# Designing a nanobody against a bacterial FeoA domain-containing protein

The target is a bacterial protein annotated as containing a ferrous iron transporter FeoA domain.

Target sequence: MGKIEAAFHKRLKECPDQTVRLLVRVTGDISQATTRLTELGATVLRSFTLTDTVAVTCSGSTAAALLQEPWVQAIEEDRQVFTQSNGAENQGSSQGGKHDRNQDRVCTG

The binder is a 121-residue nanobody, whose three variable loops are CDR1, CDR2 and CDR3.

Starting sequence: QVQLVESGGGSVQAGGSLRLSCAASGYTSNIFAMAWFRQAPGKGDERVAVIFIATGTTNYADSVKGRFTISQDNAKNTVYLQMNSLKPEDTALYYCASESILGDGSVEVNWGQGTQVTVSS

Computed backbone of the complex, before any changes:
């Protein structure tokens, strides 16, 4: 109980294909946890060995499936956004975002 | 680079209380989590308590649940460990640690020097 905040869990269920950024708190060996996360379809970004936490990206459906794993103690959305690619300020490019309409309103955070 | 300085250690009788402080300085805006560890003579290190800075979420070792409380003062970049109902087996060097996310995305762990807690029966 309490593995995930209720509003976030609802969003994962509503948006199973949405890529989400997670902090996953794990029990046991963190190296084994990172291997299992990769096998389950997550991309491991970094490990916090002091606090047994793994930062990943994955689909909403993968995030929800992690709740069934006994070695997953908790998951939460990773809100620590760093602009790591800001060295190139060529973001004025107007790629045709209008033609690539997303599923909008249901899957907005 | 984060520097950690502990304070508040000392001697106390069993049943007593102490409050430890860990003040962080340097690049503290990137701190992801802070933790308290302890090392008793002849024993390995034990992670006593953890706090995740952004959410305030906490976690405790079973040996201290219900007796110890970790908390934070974001304005001072300081975490505290309130230790109540102290027992002689809580005697240890207590030290804090931090995990920070650096600009390149890597994780840096920093350790304090520690503060001694002695609980006499």
């Amino acid at each position: 109980m309490g593995k995930i905040e209720a509003a976030f869990h609802k969003r994962l269920k509503e948006c199973p294909d949405q890529t989400v950024r997670l902090l996953v708190r794990v029990t046991g060996d963190i190296s084994q946890a990172t291997t299992r996360l990769t096998e389950l379809g997550a991309t491991v970004l970094r490990s916090f060995t002091l606090t047994d936490t793994v930062a990943v990206t994955c689909s909403g459906s993968t995030a929800a499936a992690l709740l069934q794993e006994p070695w997953v103690q908790a998951i939460e959305e990773d809100r620590q956004v760093f602009t790591q690619s800001n060295g190139a300020e060529n973001q004025g490019s107007s790629q045709g975002g209008k033609h690539d309409r997303n599923q909008d309103r249901v899957c907005t955070g | 680079q984060v520097q950690l300085v502990e304070s508040g250690g000392g001697s106390v009788q069993a049943g007593g209380s102490l409050r430890l402080s860990c003040a962080a300085s340097g690049y503290t805006s990137n701190i992801f989590a802070m933790a308290w560890f302890r090392q008793a003579p002849g024993k390995g290190d034990e992670r006593v308590a953890v706090i995740f800075i952004a959410t305030g979420t906490t976690n405790y070792a079973d040996s201290v649940k219900g007796r110890f409380t970790i908390s934070q003062d974001n304005a001072k970049n300081t975490v505290y460990l309130q230790m109540n109902s102290l027992k002689p087996e809580d005697t240890a060097l207590y030290y804090c640690a931090s995990e920070s996310i650096l600009g390149d995305g890597s994780v840096e762990v920093n350790w304090g020097q520690g503060t001694q807690v002695t609980v006499s029966s």

The site on the target includes strand residues Leu23, Arg25, Arg46, Phe48, Asp52 and Glu76, and the loops Thr49–Thr51 and Asp78–Val81. Numbering is sequential along each chain, not by an antibody scheme. Every structure and binding effect here is a computer prediction, not a measurement. Each round mutates the best binder so far and is compared with it.

## Round 1

In the binder, Phe32 (CDR1) rests against target Leu23, Phe48 and Gln80, and Thr55 (CDR2) grazes target Glu76. Are Phe32 to Leu and Thr55 to Lys together expected to enhance or reduce affinity?

They are expected to reduce it sharply, and no reliable complex emerges. Leucine may fill the ring's space poorly, but the two effects cannot be separated.

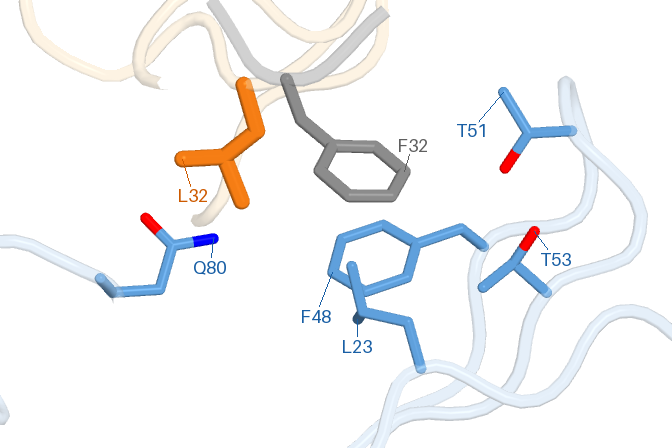
Phe32 to Leu near Leu23, Phe48 and Gln80, with the old side chain gray, the new one orange and target residues blue. Each close-up shows one of several predicted models, with close polar atoms joined by dashes; the discussion ignores those that don't recur across predictions.

## Round 2

Ile101 (CDR3) lies against target Arg46, Phe48 and Phe82. Is Ile101 to Glu deleterious to binding?

Yes, it is predicted to be. Glutamate forms a salt bridge with Arg46 but loses both phenylalanines. The charge pair apparently does not repay the lost hydrophobic packing.

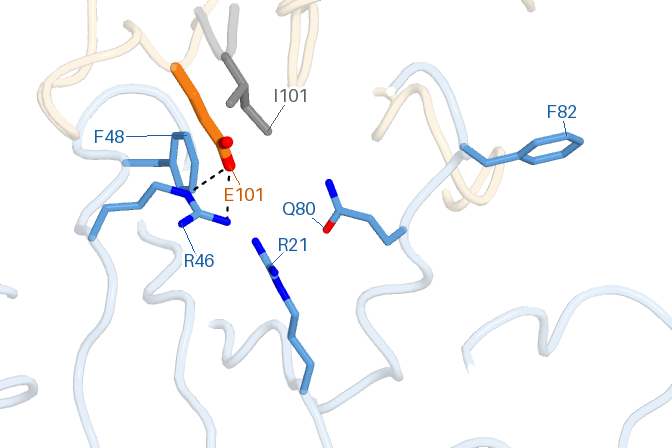
Ile101 to Glu near target Arg46, Phe48 and Phe82.

## Round 3

In CDR3, Asp104 has no lasting target contact, while the Gly105 backbone hydrogen-bonds to target Arg46. Do Asp104 to Arg and Gly105 to Ala, with Phe32 to Asp on the Leu23 patch, improve affinity?

No, predicted affinity is far poorer, with no dependable binding mode. A charge against the target's Leu23 and Phe48 is a plausible cause, though the CDR3 mutations may contribute.

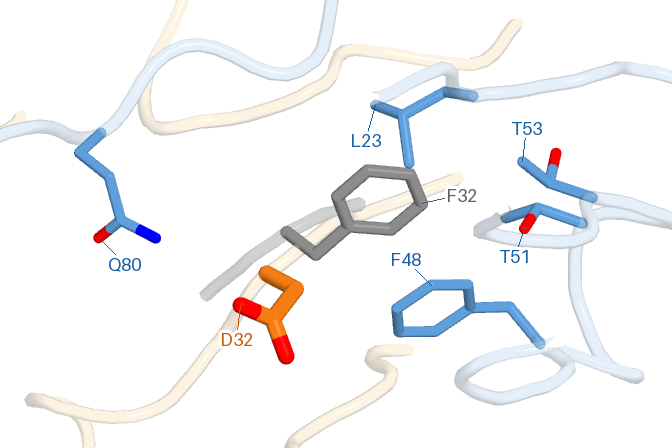
Phe32 to Asp near target Leu23, Phe48 and Gln80.

## Round 4

Phe32 to Tyr adds only a hydroxyl to the ring beside target Leu23, Phe48 and Gln80. Does the binder become less sticky?

Yes, according to the prediction. Tyrosine keeps Leu23 and Phe48 but loses Gln80, although binder Glu99 gains a hydrogen bond to the target's Thr51 backbone. The hydroxyl may fit poorly in this largely nonpolar spot.

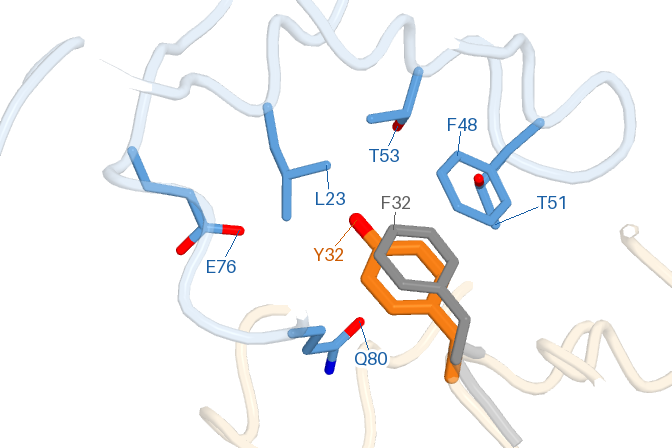
Phe32 to Tyr near target Leu23, Phe48 and Gln80.

## Round 5

In CDR3, Ser98 brushes target Leu50, and Ile101 covers target Arg46, Phe48 and Phe82. Should we worry that Ser98 to Thr and Ile101 to Val might wreck binding?

No, they are predicted to enhance it, and both are carried forward. Their contacts are unchanged, while binder Glu99 gains the bond to the target's Thr51 backbone. That bond also appeared in round 4, so it is not a sufficient explanation.

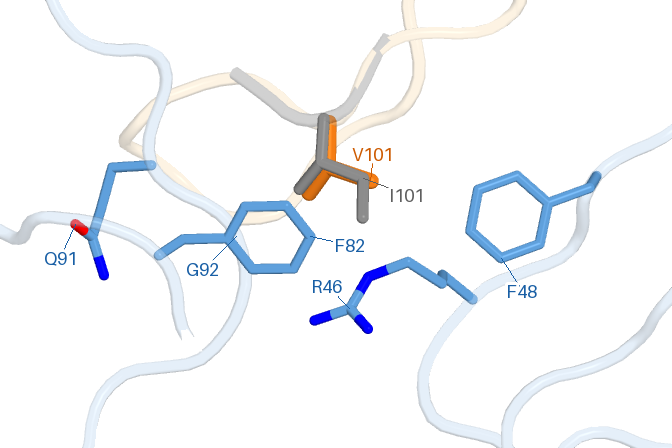
Ile101 to Val near target Arg46, Phe48 and Phe82, with the old binder laid onto the new pose.

## Round 6

Ser100 (CDR3) makes no steady contact with the target. Does the Ser100 to Asn variant bind more tightly?

No, it is modelled as about equally tight, so serine stays. Asparagine finds no lasting partner either.

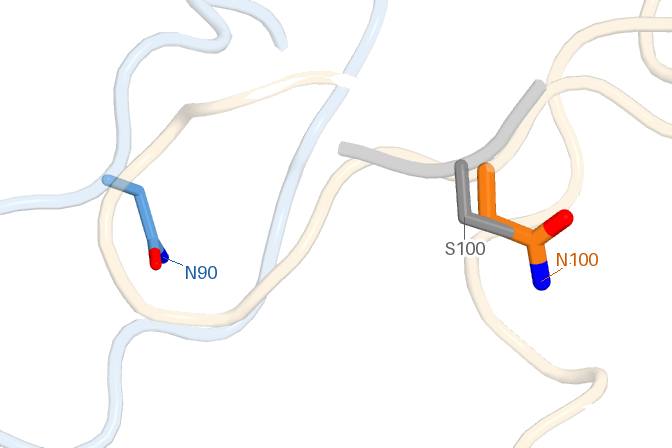
Ser100 to Asn near target Asn90.

## Round 7

Val50 (CDR2) sits against target Thr51. Is Val50 to Gln expected to enhance or reduce affinity?

It is expected to enhance it, and is kept. Glutamine still meets Thr51, but the binder shifts. Its Phe52 leaves Thr51 for target Leu23 and Glu76, its Thr55 hydrogen-bonds to Glu76, and its Glu99 loses the Thr51 backbone bond. The longer, polar side chain may seat CDR2 better.

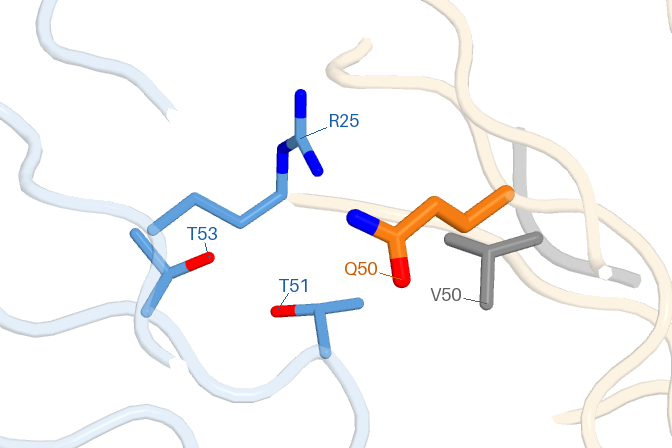
Val50 to Gln near target Arg25, Thr51 and Thr53.

## Round 8

Phe32 now contacts target Leu23 and Phe48, and Val107 (CDR3) contacts target Arg46 and Phe48. Are Phe32 to Val and Val107 to Trp deleterious?

Yes, severely so in the prediction, which yields no trustworthy complex. Valine may leave a gap on one side of Phe48, or tryptophan may crowd the other.

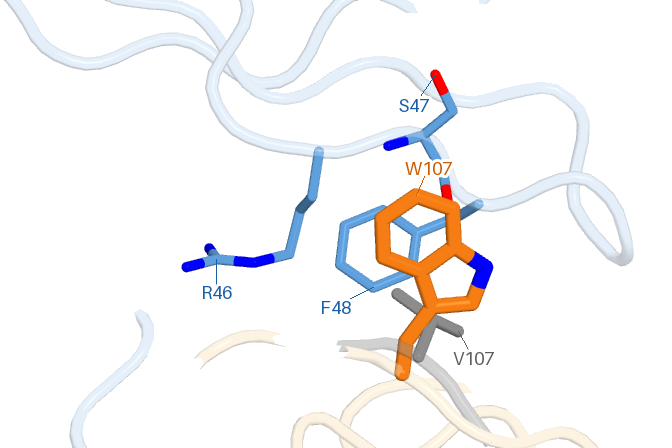
Val107 to Trp near target Arg46 and Phe48, with the variant laid onto the earlier design's pose.

## Round 9

Ala33 (CDR1) grazes target Thr51, Thr55 bonds to target Glu76, and Asn59 (CDR2) leans on target Arg25. Do Ala33 to Thr, Thr55 to Ser and Asn59 to His give better affinity?

No, computed affinity is poorer. Threonine still grazes Thr51, serine keeps the Glu76 bond, and histidine adds a hydrogen bond to Arg25. These contacts do not explain the loss.

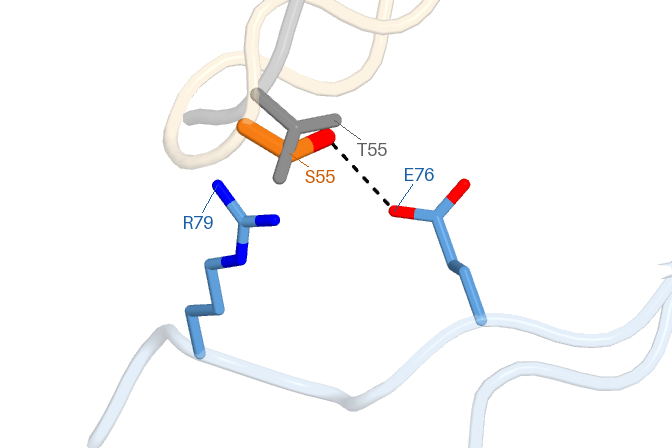
Thr55 to Ser near target Glu76 and Arg79.

## Round 10

Thr98 and Val109 (CDR3) lightly touch target Leu50, and Thr55 bonds to target Glu76. With Thr55 to Ser, Thr98 to Ile and Val109 to Phe, is the binder less sticky?

Yes, it is predicted to be. The Glu76 bond survives, isoleucine remains peripheral, and phenylalanine packs against Leu50. The added bulk may strain CDR3, but no mutation is isolated.

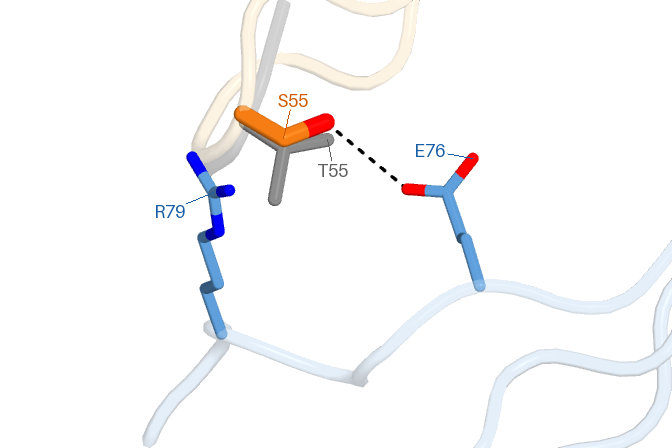
Thr55 to Ser near target Glu76 and Arg79.

## Round 11

Ala33 sits at the edge of target Thr51. Might Ala33 to Thr alone wreck binding?

Yes, predicted binding worsens greatly. Threonine still only skims Thr51, so contacts offer no reason. The milder loss in round 9 suggests that its effect depends on accompanying mutations.

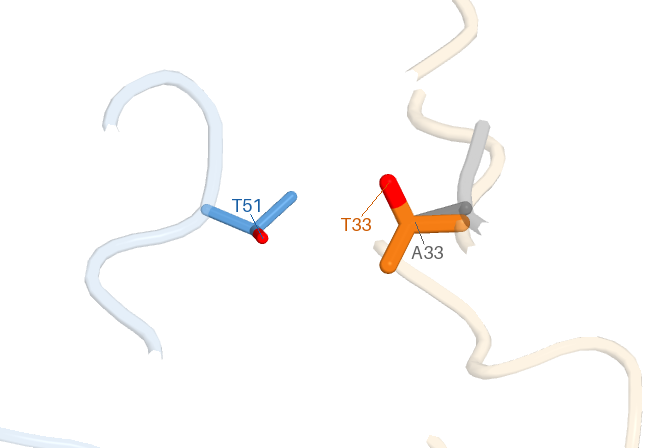
Ala33 to Thr near target Thr51.

## Round 12

Ser29 (CDR1) has no steady partner, while Val101 and Val107 both meet target Arg46 and Phe48, and Val101 also reaches Phe82. Do Ser29 to Tyr, Val101 to Phe and Val107 to Trp tighten binding?

No, predicted binding is much weaker, without a credible pose. Large rings probably crowd this patch. Trp107 also featured in round 8, but is never tested alone.

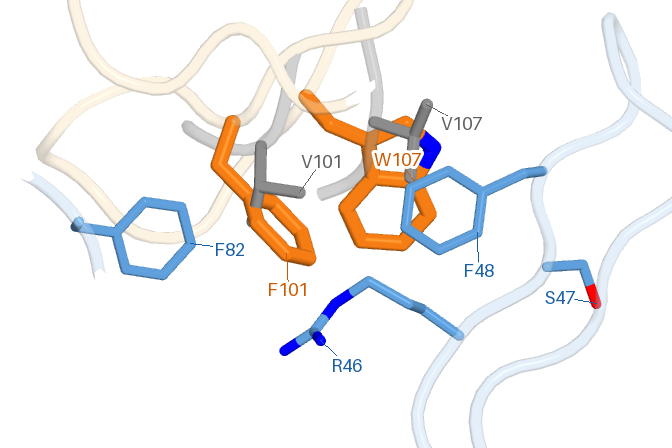
Val101 to Phe and Val107 to Trp near target Arg46, Phe48 and Phe82, with the variant laid onto the earlier design's pose.

## Round 13

Phe52 (CDR2) lies against target Leu23, Thr53 and Glu76, and Thr55 bonds to Glu76. Are Phe52 to Ile and Thr55 to Ser expected to enhance or reduce affinity?

They are expected to enhance it, and both are retained. Isoleucine only brushes Leu23 and Glu76, and serine preserves the hydrogen bond. Smaller side chains may let CDR2 settle more comfortably, though neither can take the credit alone.

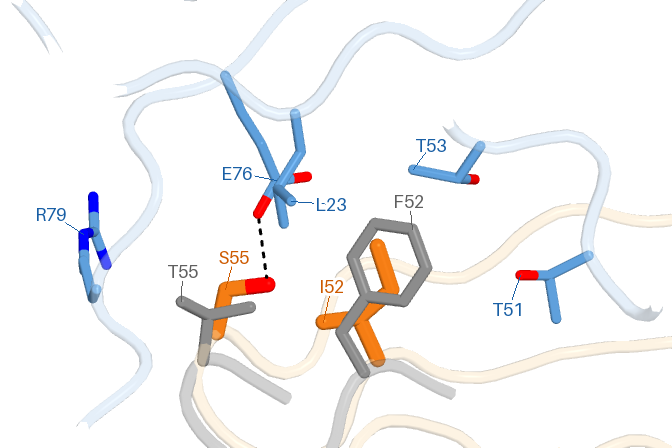
Phe52 to Ile and Thr55 to Ser near target Leu23, Thr53 and Glu76.

## Round 14

Ala54 (CDR2) grazes target Gln80, and Gly103 (CDR3) grazes target Thr83. Are Ala54 to Lys and Gly103 to Pro deleterious?

No, they are predicted to be neutral and are not adopted. Lysine merely brushes target Arg79, and proline has no stable contact. Binder Phe32 and Val101 lose target Gln80 and Phe82, respectively, at little apparent net cost.

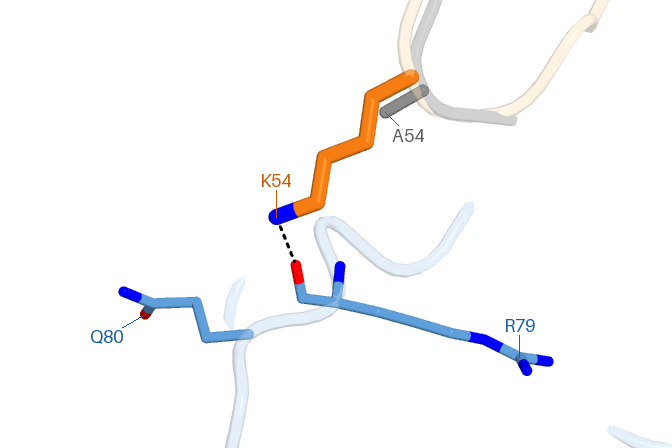
Ala54 to Lys near target Arg79 and Gln80.

## Round 15

Thr98 and Val109 remain at the fringe of target Leu50. Do Thr98 to Ser and Val109 to Thr give better affinity?

No, predicted affinity is about equal, and the best design so far stands. Both still touch Leu50 only lightly, which may be why modest changes are tolerated.

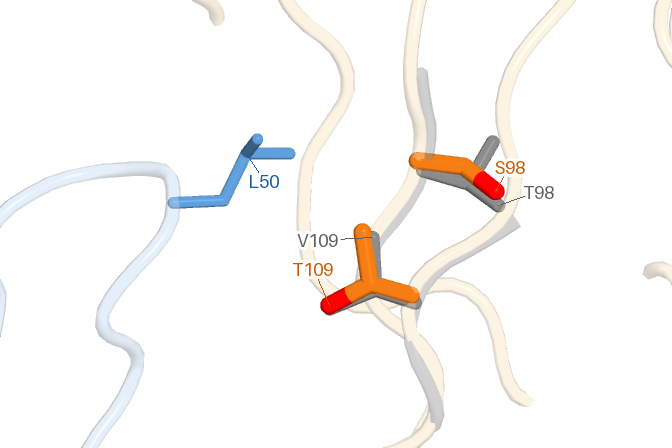
Val109 to Thr and Thr98 to Ser near target Leu50.

## Round 16

Ala33 and Ala54 graze target Thr51 and Gln80, respectively, and Asn59 rests on target Arg25. With Ala33 to Thr, Ala54 to Lys and Asn59 to His, is the binder less sticky?

No, it is predicted to be stickier, and all three are kept. Lysine now forms a salt bridge with target Asp78 and a hydrogen bond to the Arg79 backbone, while histidine bonds to Arg25. Threonine stays marginal, and the Gln80 and Phe82 contacts drop away again. Each mutation appeared earlier in a variant that brought no gain, so the benefit probably depends on the combination and its surroundings.

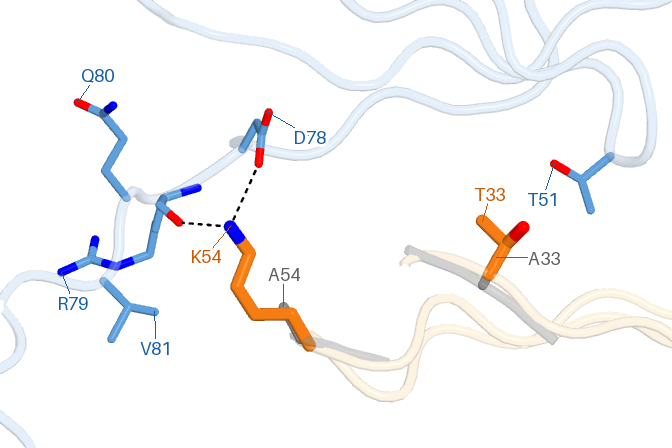
Ala54 to Lys and Ala33 to Thr near target Thr51, Asp78 and Arg79.

## Round 17

Gln50 now hydrogen-bonds to the target's Thr51 backbone, and His59 to its Arg25. Should we worry about Gln50 to Val and His59 to Asn?

Yes, predicted binding worsens sharply, so neither is adopted. Both positions keep their packing but lose their hydrogen bonds, and binder Lys54 loses its salt bridge to target Asp78. The polar contacts of CDR2 seem to support one another.

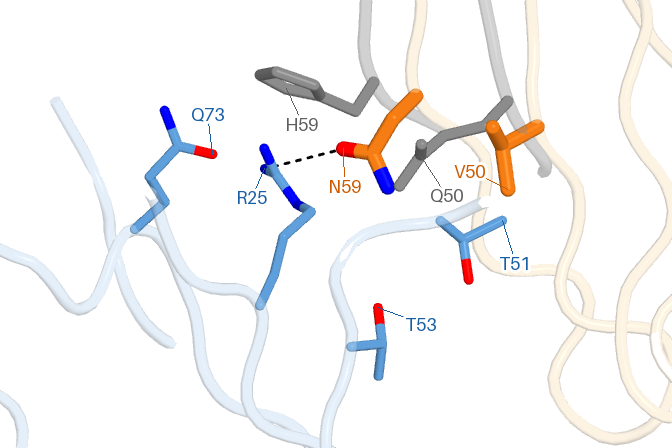
Gln50 to Val and His59 to Asn near target Arg25 and Thr51.

## What this target wants

The best design comes from round 16. It is predicted to bind far better than the start, with a confidently modelled interface.

Final sequence: QVQLVESGGGSVQAGGSLRLSCAASGYTSNIFTMAWFRQAPGKGDERVAQIIIKSGTTHYADSVKGRFTISQDNAKNTVYLQMNSLKPEDTALYYCATESVLGDGSVEVNWGQGTQVTVSS

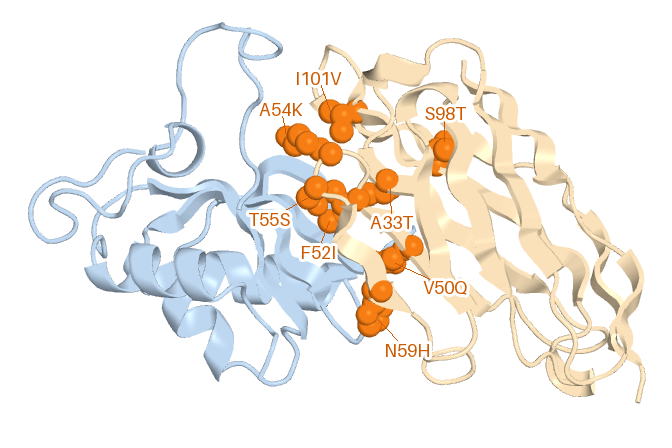
The final complex, with the target pale blue, the binder pale orange and side chains that differ from the start as orange spheres.

The predictions favor a close-fitting hydrophobic core: binder Phe32 against target Leu23 and Phe48, and compact valines at 101 and 107 against Arg46 and Phe48. Target Leu50 is surrounded by binder Phe37, Ala97, Val109 and Trp111. Binder Glu99 bonds to the Thr49–Thr51 loop, Arg47 pairs with target Asp52, and the Gly105 backbone bonds to target Arg46. Of these, Phe37, Arg47, Ala97, Glu99 and Trp111 are never varied.

In CDR2, the predictions favor Ile52 beside target Leu23 amid polar side chains that reach specific partners: Gln50 to target Thr51, Lys54 to Asp78, Ser55 and Thr57 to Glu76, and His59 to Arg25. They disfavor replacing Phe32, placing a negative charge at 101, combinations with large rings in CDR3, and Thr33 introduced on its own.